# Nanobody edits against a Lactococcus DUF4406 protein

The nanobody covered a surface of helices, strands and loops on the DUF4406 domain-containing protein from Lactococcus, where hydrophobic side chains lay among acidic and basic ones.

Target sequence: MIKKWYLSTPMNGKTEKEIQAALQRGIDWVNNRGEEYHNPYNPANAKFVKGKVIDPKPIKMLAEAIKPMDDCTGILIIGDRKSLDLSKGCFIEHEVALEYGKDRVFLE

Starting nanobody: QLQLQESGPGLVKPSETLSLTCTVSGGSSWSPFDYWGWIRQPPGKGLEWIGHINIHGRTRYNPSLENRVTISVDTSKNQFSLKLSSVTAADTAVYYCARDPTPLRYNGTVIVYYRGQGTLVTVSS

Predicted structure:
């Protein structure tokens, strides 16, 4: 079975640069393993105020982001403990992955 | 460094309740992302996942055991516990507490990143 990682990183209160840097660390981690990933982040759907994302994912957008997780074998959760503990979106994604038996890896 | 230590009786009579406590030390603050759980290894067999709990009380139990298992957590004491009711000789095993014990979906293999040294519990008349 080919490993495929759903990328999850805190977005609320982050700049585009911070989000892309975190996602790039995740992408590099996956690529160094010769594996696949799905990046659910779409910057066209993000709302930025003063350069920072301020909108917790609406239910509809969270649902759309999670749909491709069904085709993933694991979740790669990218961020420090403090940012993760404040992220409702990452927690929900983590709990879906855990409930449905996906592998879970944390990357700082 | 994170340390986990099992404690509890090593001998339990059939039909009684097996009760173990795990004391957590050396870790960072409690997080709802962290699950704390129990696994066991019967003599001559592989690891079997029992269940886990997070600090919000969300639990998951091995379906084969769920009618007999209760896991609880007390963050004020840095402890979590296992109660397994109505034990039989089949419950004789080395019991480990662990952070994030998760069975692999395909074959029930348990991935264990941090665990205690384990404690043998014998069920005998």
């Amino acid at each position: 079975m080919i490993k495929k990682w759903y990328l999850s990183t805190p977005m609320n209160g982050k700049t585009e640069k911070e989000i892309q840097a975190a996602l790039q660390r995740g992408i590099d981690w996956v690529n160094n393993r010769g594996e696949e990933y799905h990046n659910p982040y779409n910057p066209a759907n993000a709302k930025f105020v003063k350069g920072k994302v301020i909108d917790p994912k609406p239910i509809k957008m969270l649902a759309e982001a999670i749909k491709p997780m069904d085709d993933c074998t694991g979740i790669l959760i990218i961020g420090d403990r403090k940012s993760l503990d404040l992220s409702k979106g990452c927690f929900i994604e983590h709990e879906v992955a855990l409930e449905y038996g996906k592998d879970r890896v944390f990357l700082e | 460094q994170l340390q986990l230590q099992e404690s509890g009786p090593g001998l339990v009579k059939p039909s009684e309740t097996l009760s173990l406590t795990c004391t957590v030390s050396g870790g960072s603050s409690w997080s709802p992302f962290d699950y704390w759980g129990w696994i066991r290894q019967p003599p001559g067999k592989g690891l079997e996942w029992i269940g886990h709990i997070n600090i919000h009380g969300r639990t998951r139990y091995n379906p084969s055991l769920e009618n007999r298992v209760t896991i609880s957590v007390d963050t004020s004491k840095n402890q979590f516990s296992l109660k397994l009711s109505s034990v039989t000789a089949a419950d004789t095993a080395v019991y480990y507490c662990a952070r994030d014990p998760t069975p692999l979906r395909y074959n029930g293999t348990v991935i264990v990143y941090y665990r205690g040294q384990g404690t043998l519990v014998t069920v005998s008349s």

The binder's first recognition loop, CDR1, met the target around Arg81, Phe91 and His94. CDR2 faced target Glu95, Leu98 and Glu99, and CDR3 reached the strand carrying target Arg104. Numbering is sequential along each chain and follows no antibody scheme.

Each step edited the baseline, the best binder so far. All structures and outcomes came from computer prediction, with nothing measured at the bench.

1. Leucine in place of Phe33, in CDR1, was computed to be unfavorable. The phenylalanine had nestled among target Leu84, Cys90, Phe91, His94 and Phe106, whereas the variant could not be placed reliably. A smaller, nonaromatic side chain may have filled this pocket less well.

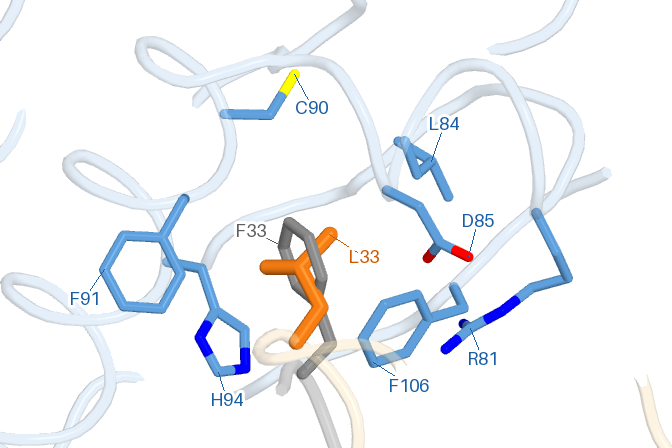
Leucine (orange) in place of Phe33 (gray), with target residues including Leu84, Phe91 and His94 in blue. Only one of the repeated predictions is pictured each time, with dashes for its possible hydrogen bonds; only those that persist from model to model count as bonds in the text.

2. Tyrosine in place of Ser31, in CDR1, gave an unfavorable prediction. Serine had hydrogen-bonded to target Asp85. No dependable pose emerged with tyrosine, so crowding by its ring was only a possible explanation.

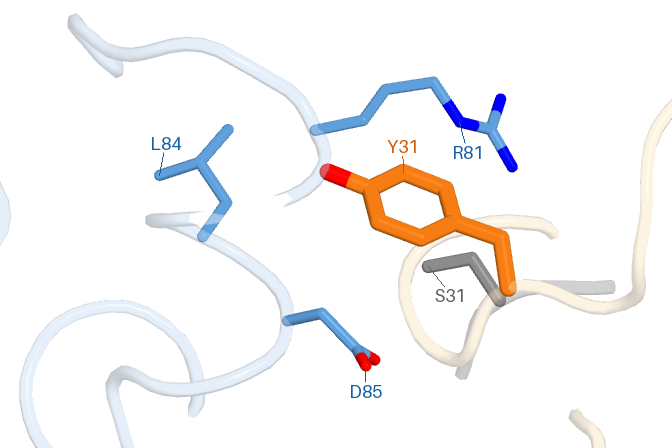
Tyrosine in place of Ser31, near target Arg81, Leu84 and Asp85.

3. With glutamine in place of Asp34, in CDR1, the computed result was unfavorable. Aspartate had formed a salt bridge with target Arg81, which a neutral amide cannot reproduce, and the variant's placement was uncertain.

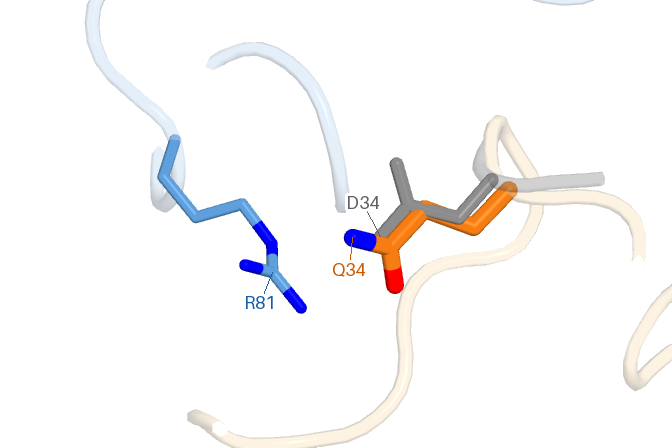
Glutamine in place of Asp34, beside target Arg81.

4. Lysine in place of Pro32, in CDR1, was computed to be favorable and entered the baseline. Lysine kept proline's contact with target Phe91, and also lay against target Asp85 and hydrogen-bonded to its backbone. These additions may have outweighed the salt bridge lost between binder Arg58 and target Glu99 as the pose shifted.

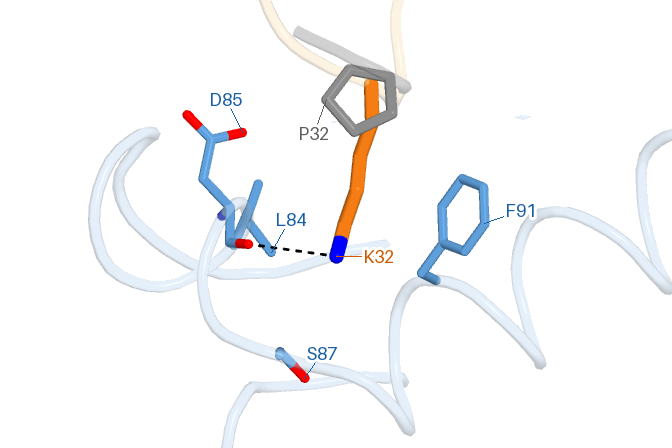
Lysine in place of Pro32, near target Asp85 and Phe91.

5. Isoleucine in place of Lys32 was predicted to be unfavorable. It touched target Phe91 but lost both interactions with Asp85. Like proline, it lacked lysine's reach and hydrogen-bonding tip, suggesting that hydrophobic contact alone offered less here.

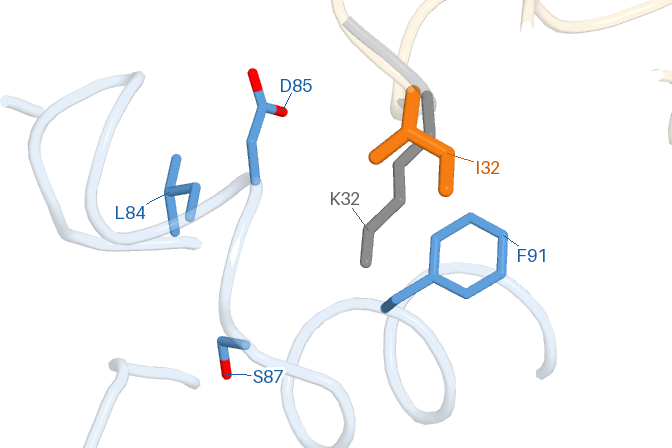
Isoleucine in place of Lys32, near target Asp85 and Phe91.

6. Threonine in place of Ser29, arginine in place of Lys32 and serine in place of Asp34 were together computed to be strongly unfavorable. In the baseline's CDR1, the Ser29 backbone and Asp34 side chain had engaged target Arg81, while Lys32 met target Asp85 and Phe91. The variant had no trustworthy pose, and no single edit could be blamed.

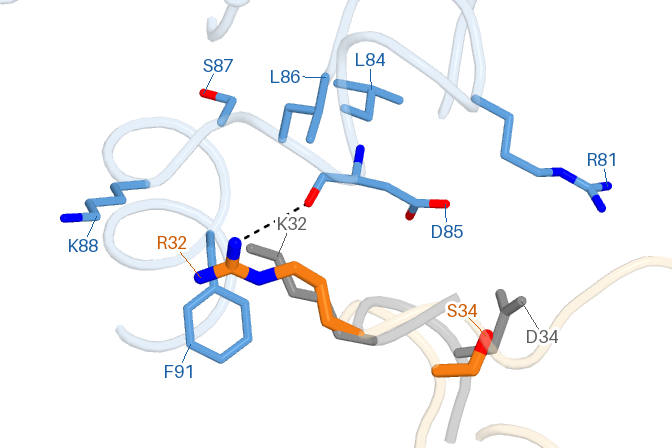
Arginine in place of Lys32 and serine in place of Asp34, near target Arg81, Asp85 and Phe91.

7. Combining glutamine in place of Asp34, methionine in place of Asn54 and phenylalanine in place of Arg58 gave a very unfavorable prediction. In CDR2, Asn54 had only grazed target Phe91, but Arg58 had paired with target Glu95. Removing that charge along with Asp34's may explain why no convincing complex emerged.

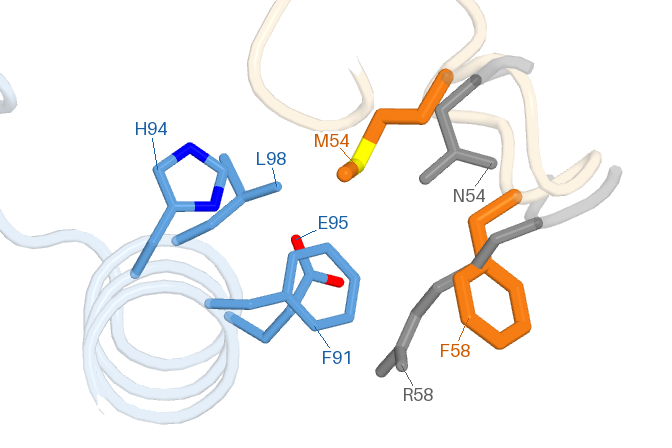
Methionine in place of Asn54 and phenylalanine in place of Arg58, near target Phe91 and Glu95.

8. In CDR3, asparagine in place of Asp100, threonine in place of Leu104 and serine in place of Asn107 were computed to be favorable, and all joined the baseline. Asn100 traded a salt bridge with target Arg104 for a hydrogen bond, and rested against target Arg104 and Phe106. The other two positions had lacked steady contacts. Now Thr104 hydrogen-bonded to target Asp103 and the Gly101 backbone, and Ser107 to target Lys3 and Asp103, although binder Lys32 lost its hydrogen bond. This step alone could not divide the credit.

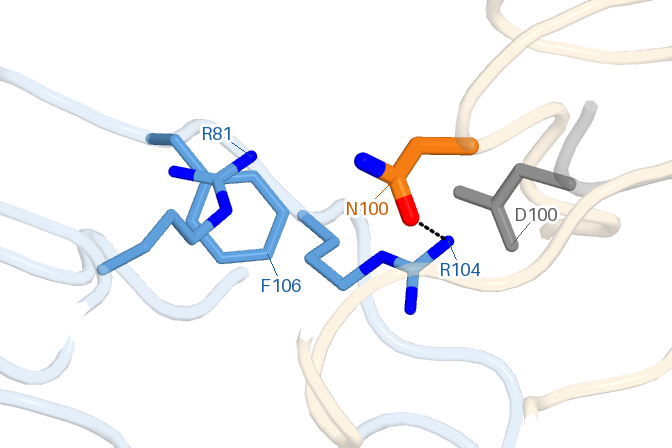
Asparagine in place of Asp100, near target Arg81, Arg104 and Phe106.

9. For tyrosine in place of Phe33, the computed effect was strongly unfavorable. The ring kept most of its packing and gained hydrogen bonds to the backbone of target Leu84 and Phe91, but binder Asp34, Asn100 and Tyr106 each lost packing. Accommodating the hydroxyl may have disturbed the wider interface.

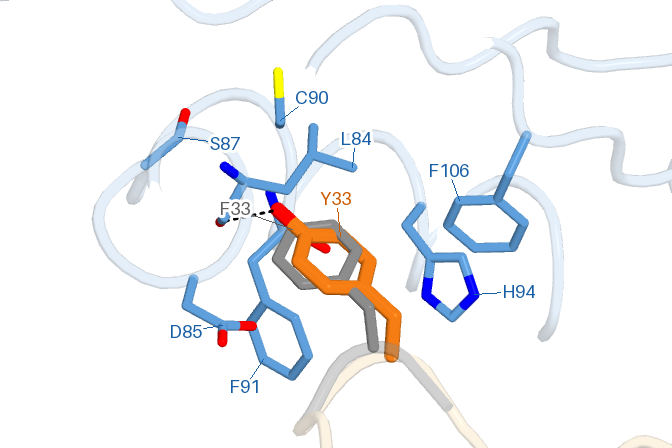
Tyrosine in place of Phe33, among target Leu84, Phe91, His94 and Phe106.

10. Aspartate in place of Asn100 was computed to be unfavorable. The salt bridge to target Arg104 returned, but close contact with target Arg104 and Phe106 disappeared, as did some packing elsewhere. This reversal isolated one edit from step 8 and suggested that a neutral amide sat better beside the aromatic ring.

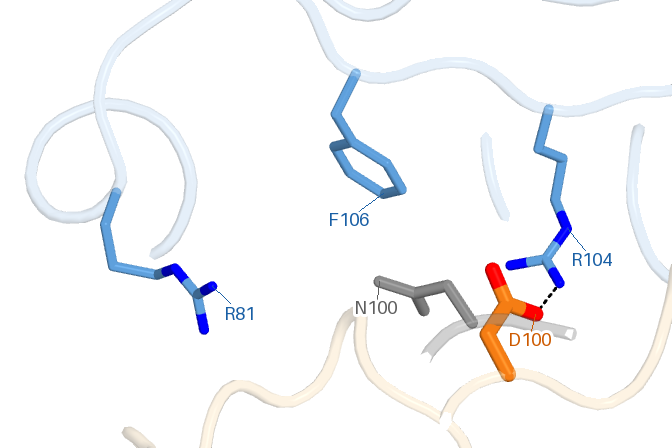
Aspartate in place of Asn100, near target Arg104 and Phe106.

11. Methionine in place of Arg60, in CDR2, drew an unfavorable prediction. Arginine had bridged target Glu95 and Glu99 while leaning on Leu98; methionine merely brushed that leucine. Binder Arg58 picked up target Glu99, apparently without making up the loss.

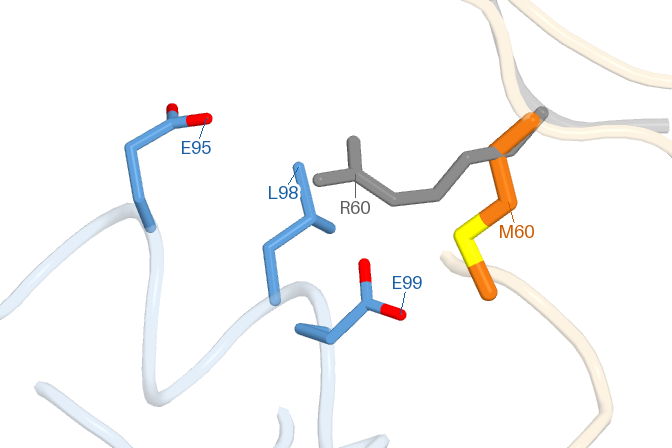
Methionine in place of Arg60, facing target Glu95, Leu98 and Glu99.

12. Aspartate in place of Phe33, histidine in place of Arg99 and asparagine in place of Tyr113 were computed to be highly unfavorable, leaving no reliable pose. In CDR3, Arg99 had sat near the like-charged target Arg81, and Tyr113 against target Val105. Putting a charge into Phe33's hydrophobic pocket was a plausible cause, though it was not tested alone.

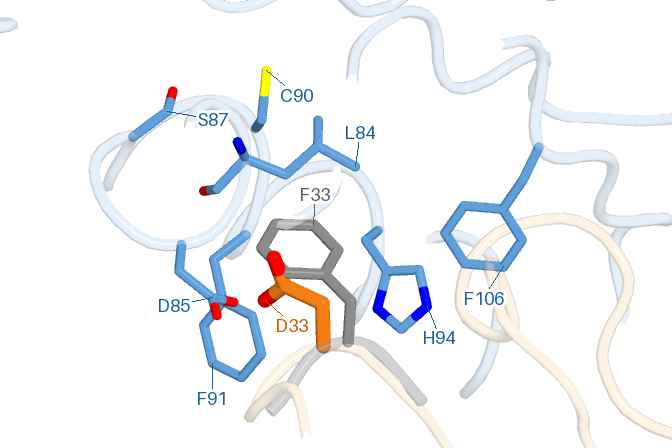
Aspartate in place of Phe33, overlaid on the earlier pose near target Leu84, Phe91 and His94.

13. The prediction for valine in place of Arg105, in CDR3, was unfavorable. A backbone-to-backbone hydrogen bond with target Gly101 vanished, and binder Asn100 and Ile111 lost some packing. Since valine has the same backbone groups, its branched side chain may have altered the loop's shape.

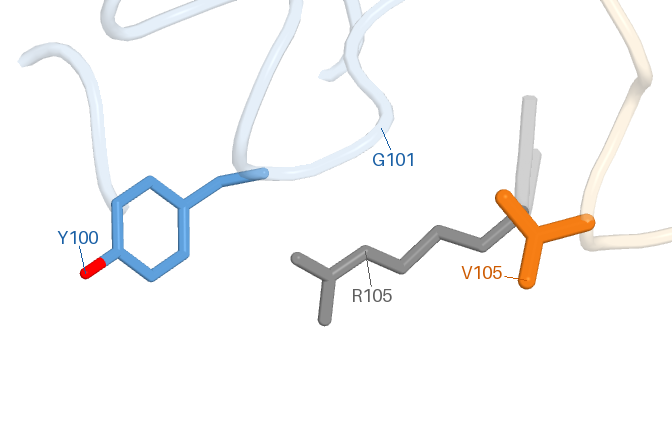
Valine in place of Arg105, near target Tyr100 and Gly101.

14. Aspartate in place of Tyr113, in CDR3, was computed to be favorable and was carried forward. Contact with target Val105 gave way to a salt bridge with target Arg81, which probably benefited from another acidic partner. Binder Lys32 also regained its bond to the target Asp85 backbone, and binder Arg58 its bridge to target Glu99.

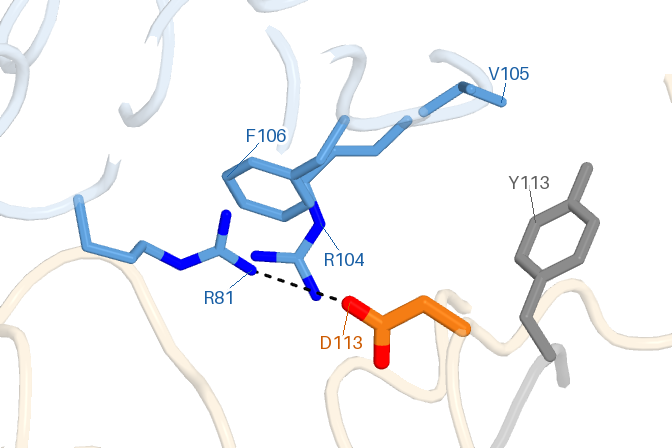
Aspartate in place of Tyr113, near target Arg81 and Val105.

15. Serine in place of Asp34 produced a strongly unfavorable prediction. Short and neutral, serine lost both the salt bridge and the packing with target Arg81. Neither binder Asp113 nor a new hydrogen bond from binder Ser29 to that arginine appeared to compensate.

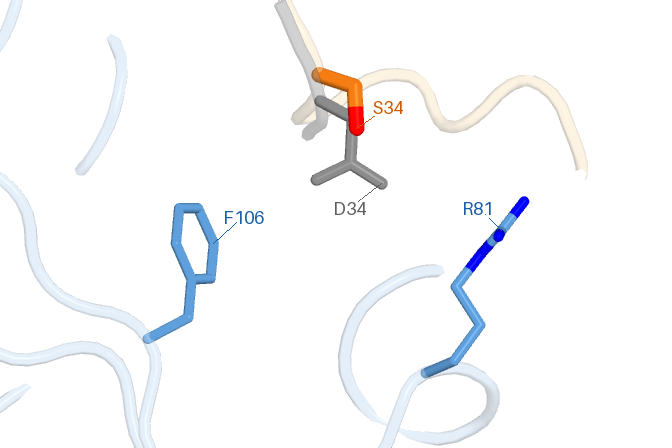
Serine in place of Asp34, near target Arg81 and Phe106.

16. Arginine in place of Asp113 was computed to be very unfavorable. The bridge to target Arg81 was exchanged for one to target Asp103 and a hydrogen bond to the target Arg104 backbone, while binder Lys32 and Asn100 lost contacts. With aspartate ranking above tyrosine and far above arginine, the position seemed to prefer negative charge.

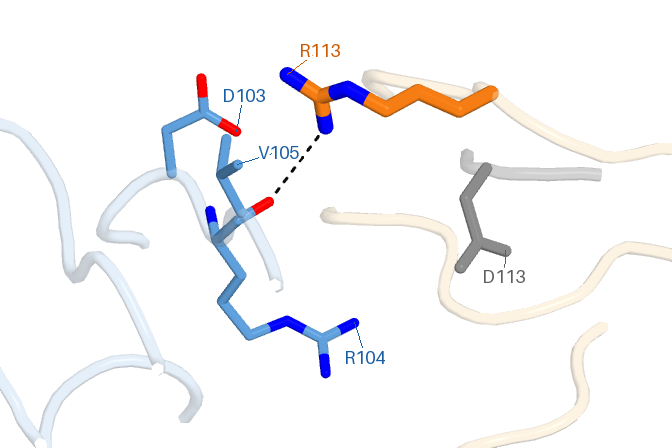
Arginine in place of Asp113, with the old binder overlaid on the new pose near target Asp103 and Arg104.

17. Together, glutamine in place of Phe33, glutamate in place of Arg58 and tyrosine in place of Thr102 were predicted to be highly unfavorable. The edits removed the pocket-filling ring, reversed a charge facing target Glu99 and enlarged a CDR3 residue that had fitted against target Asp103 and Arg104. Any of these could have contributed, and the variant's pose was unresolved.

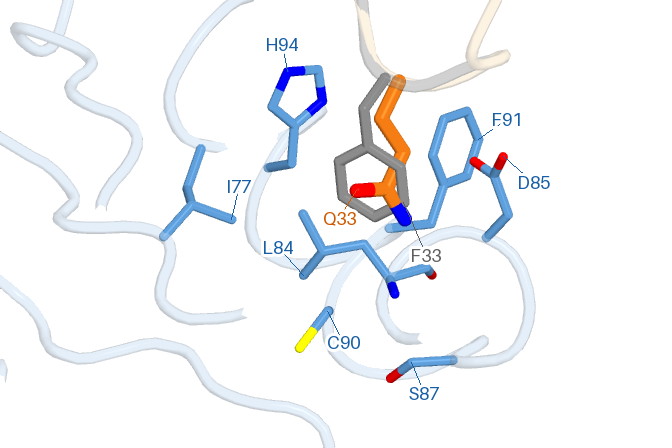
Glutamine in place of Phe33, overlaid on the earlier pose near target Leu84, Phe91 and His94.

18. Lysine in place of Arg105, aspartate in place of Tyr106 and leucine in place of Ile111, all in CDR3, were computed to be unfavorable. Arg105 had bonded to the target backbone at Tyr100 and Gly101, and Tyr106 had covered target Met1, Thr73, Gly101 and Lys102. Neither replacement held a steady contact, whereas Leu111 still met target Asp103, so the first two edits were the likelier causes.

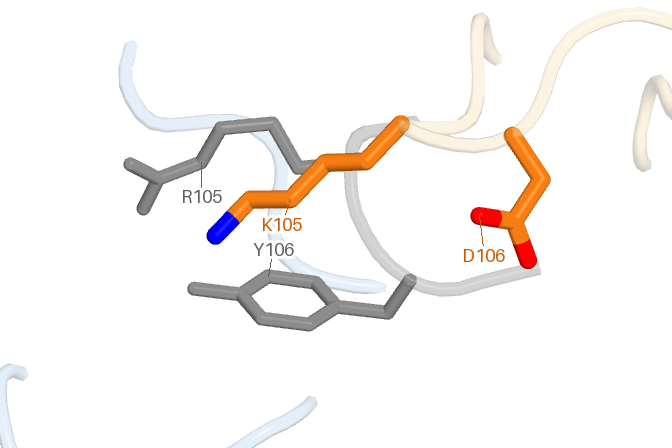
Aspartate in place of Tyr106 and lysine in place of Arg105, with the old binder overlaid on the new pose.

The best design was the baseline from step 14, carrying Lys32, Asn100, Thr104, Ser107 and Asp113. It was computed to be far more favorable than the start, and its interface was predicted with confidence.

Final nanobody: QLQLQESGPGLVKPSETLSLTCTVSGGSSWSKFDYWGWIRQPPGKGLEWIGHINIHGRTRYNPSLENRVTISVDTSKNQFSLKLSSVTAADTAVYYCARNPTPTRYSGTVIVDYRGQGTLVTVSS

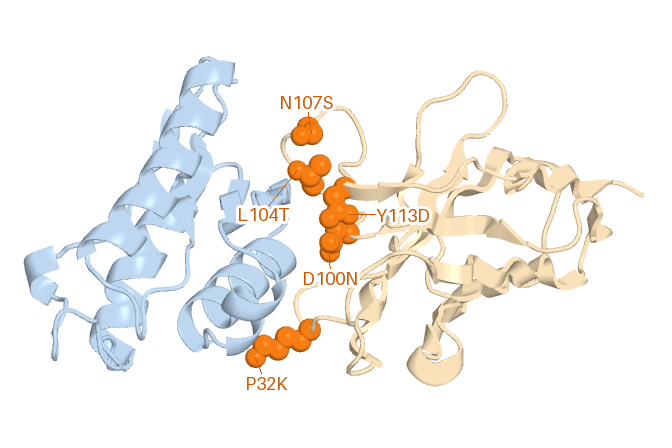
The final complex, with the target pale blue, the binder pale orange and side chains differing from the start as orange spheres.

The predictions favored phenylalanine at binder position 33, in the pocket around target Leu84, Phe91 and His94, with a long hydrogen-bonding lysine beside it at 32. They also favored matched charges: binder Asp34 and Asp113 for target Arg81, and binder Arg60 for target Glu95 and Glu99. In CDR3 they preferred neutral Asn100 and retention of Arg105. The small hydroxyl residues at binder positions 104 and 107, the aromatic Tyr106 and CDR2's Arg58 were supported only by contacts and combined edits.

The changes to avoid, on these predictions, were a smaller or more polar side chain at binder position 33, a bulky ring at 31, loss of charge at 34 or 60, valine at 105 and positive charge at 113. Extra hydrogen bonds or salt bridges were not enough when packing across the rest of the interface suffered.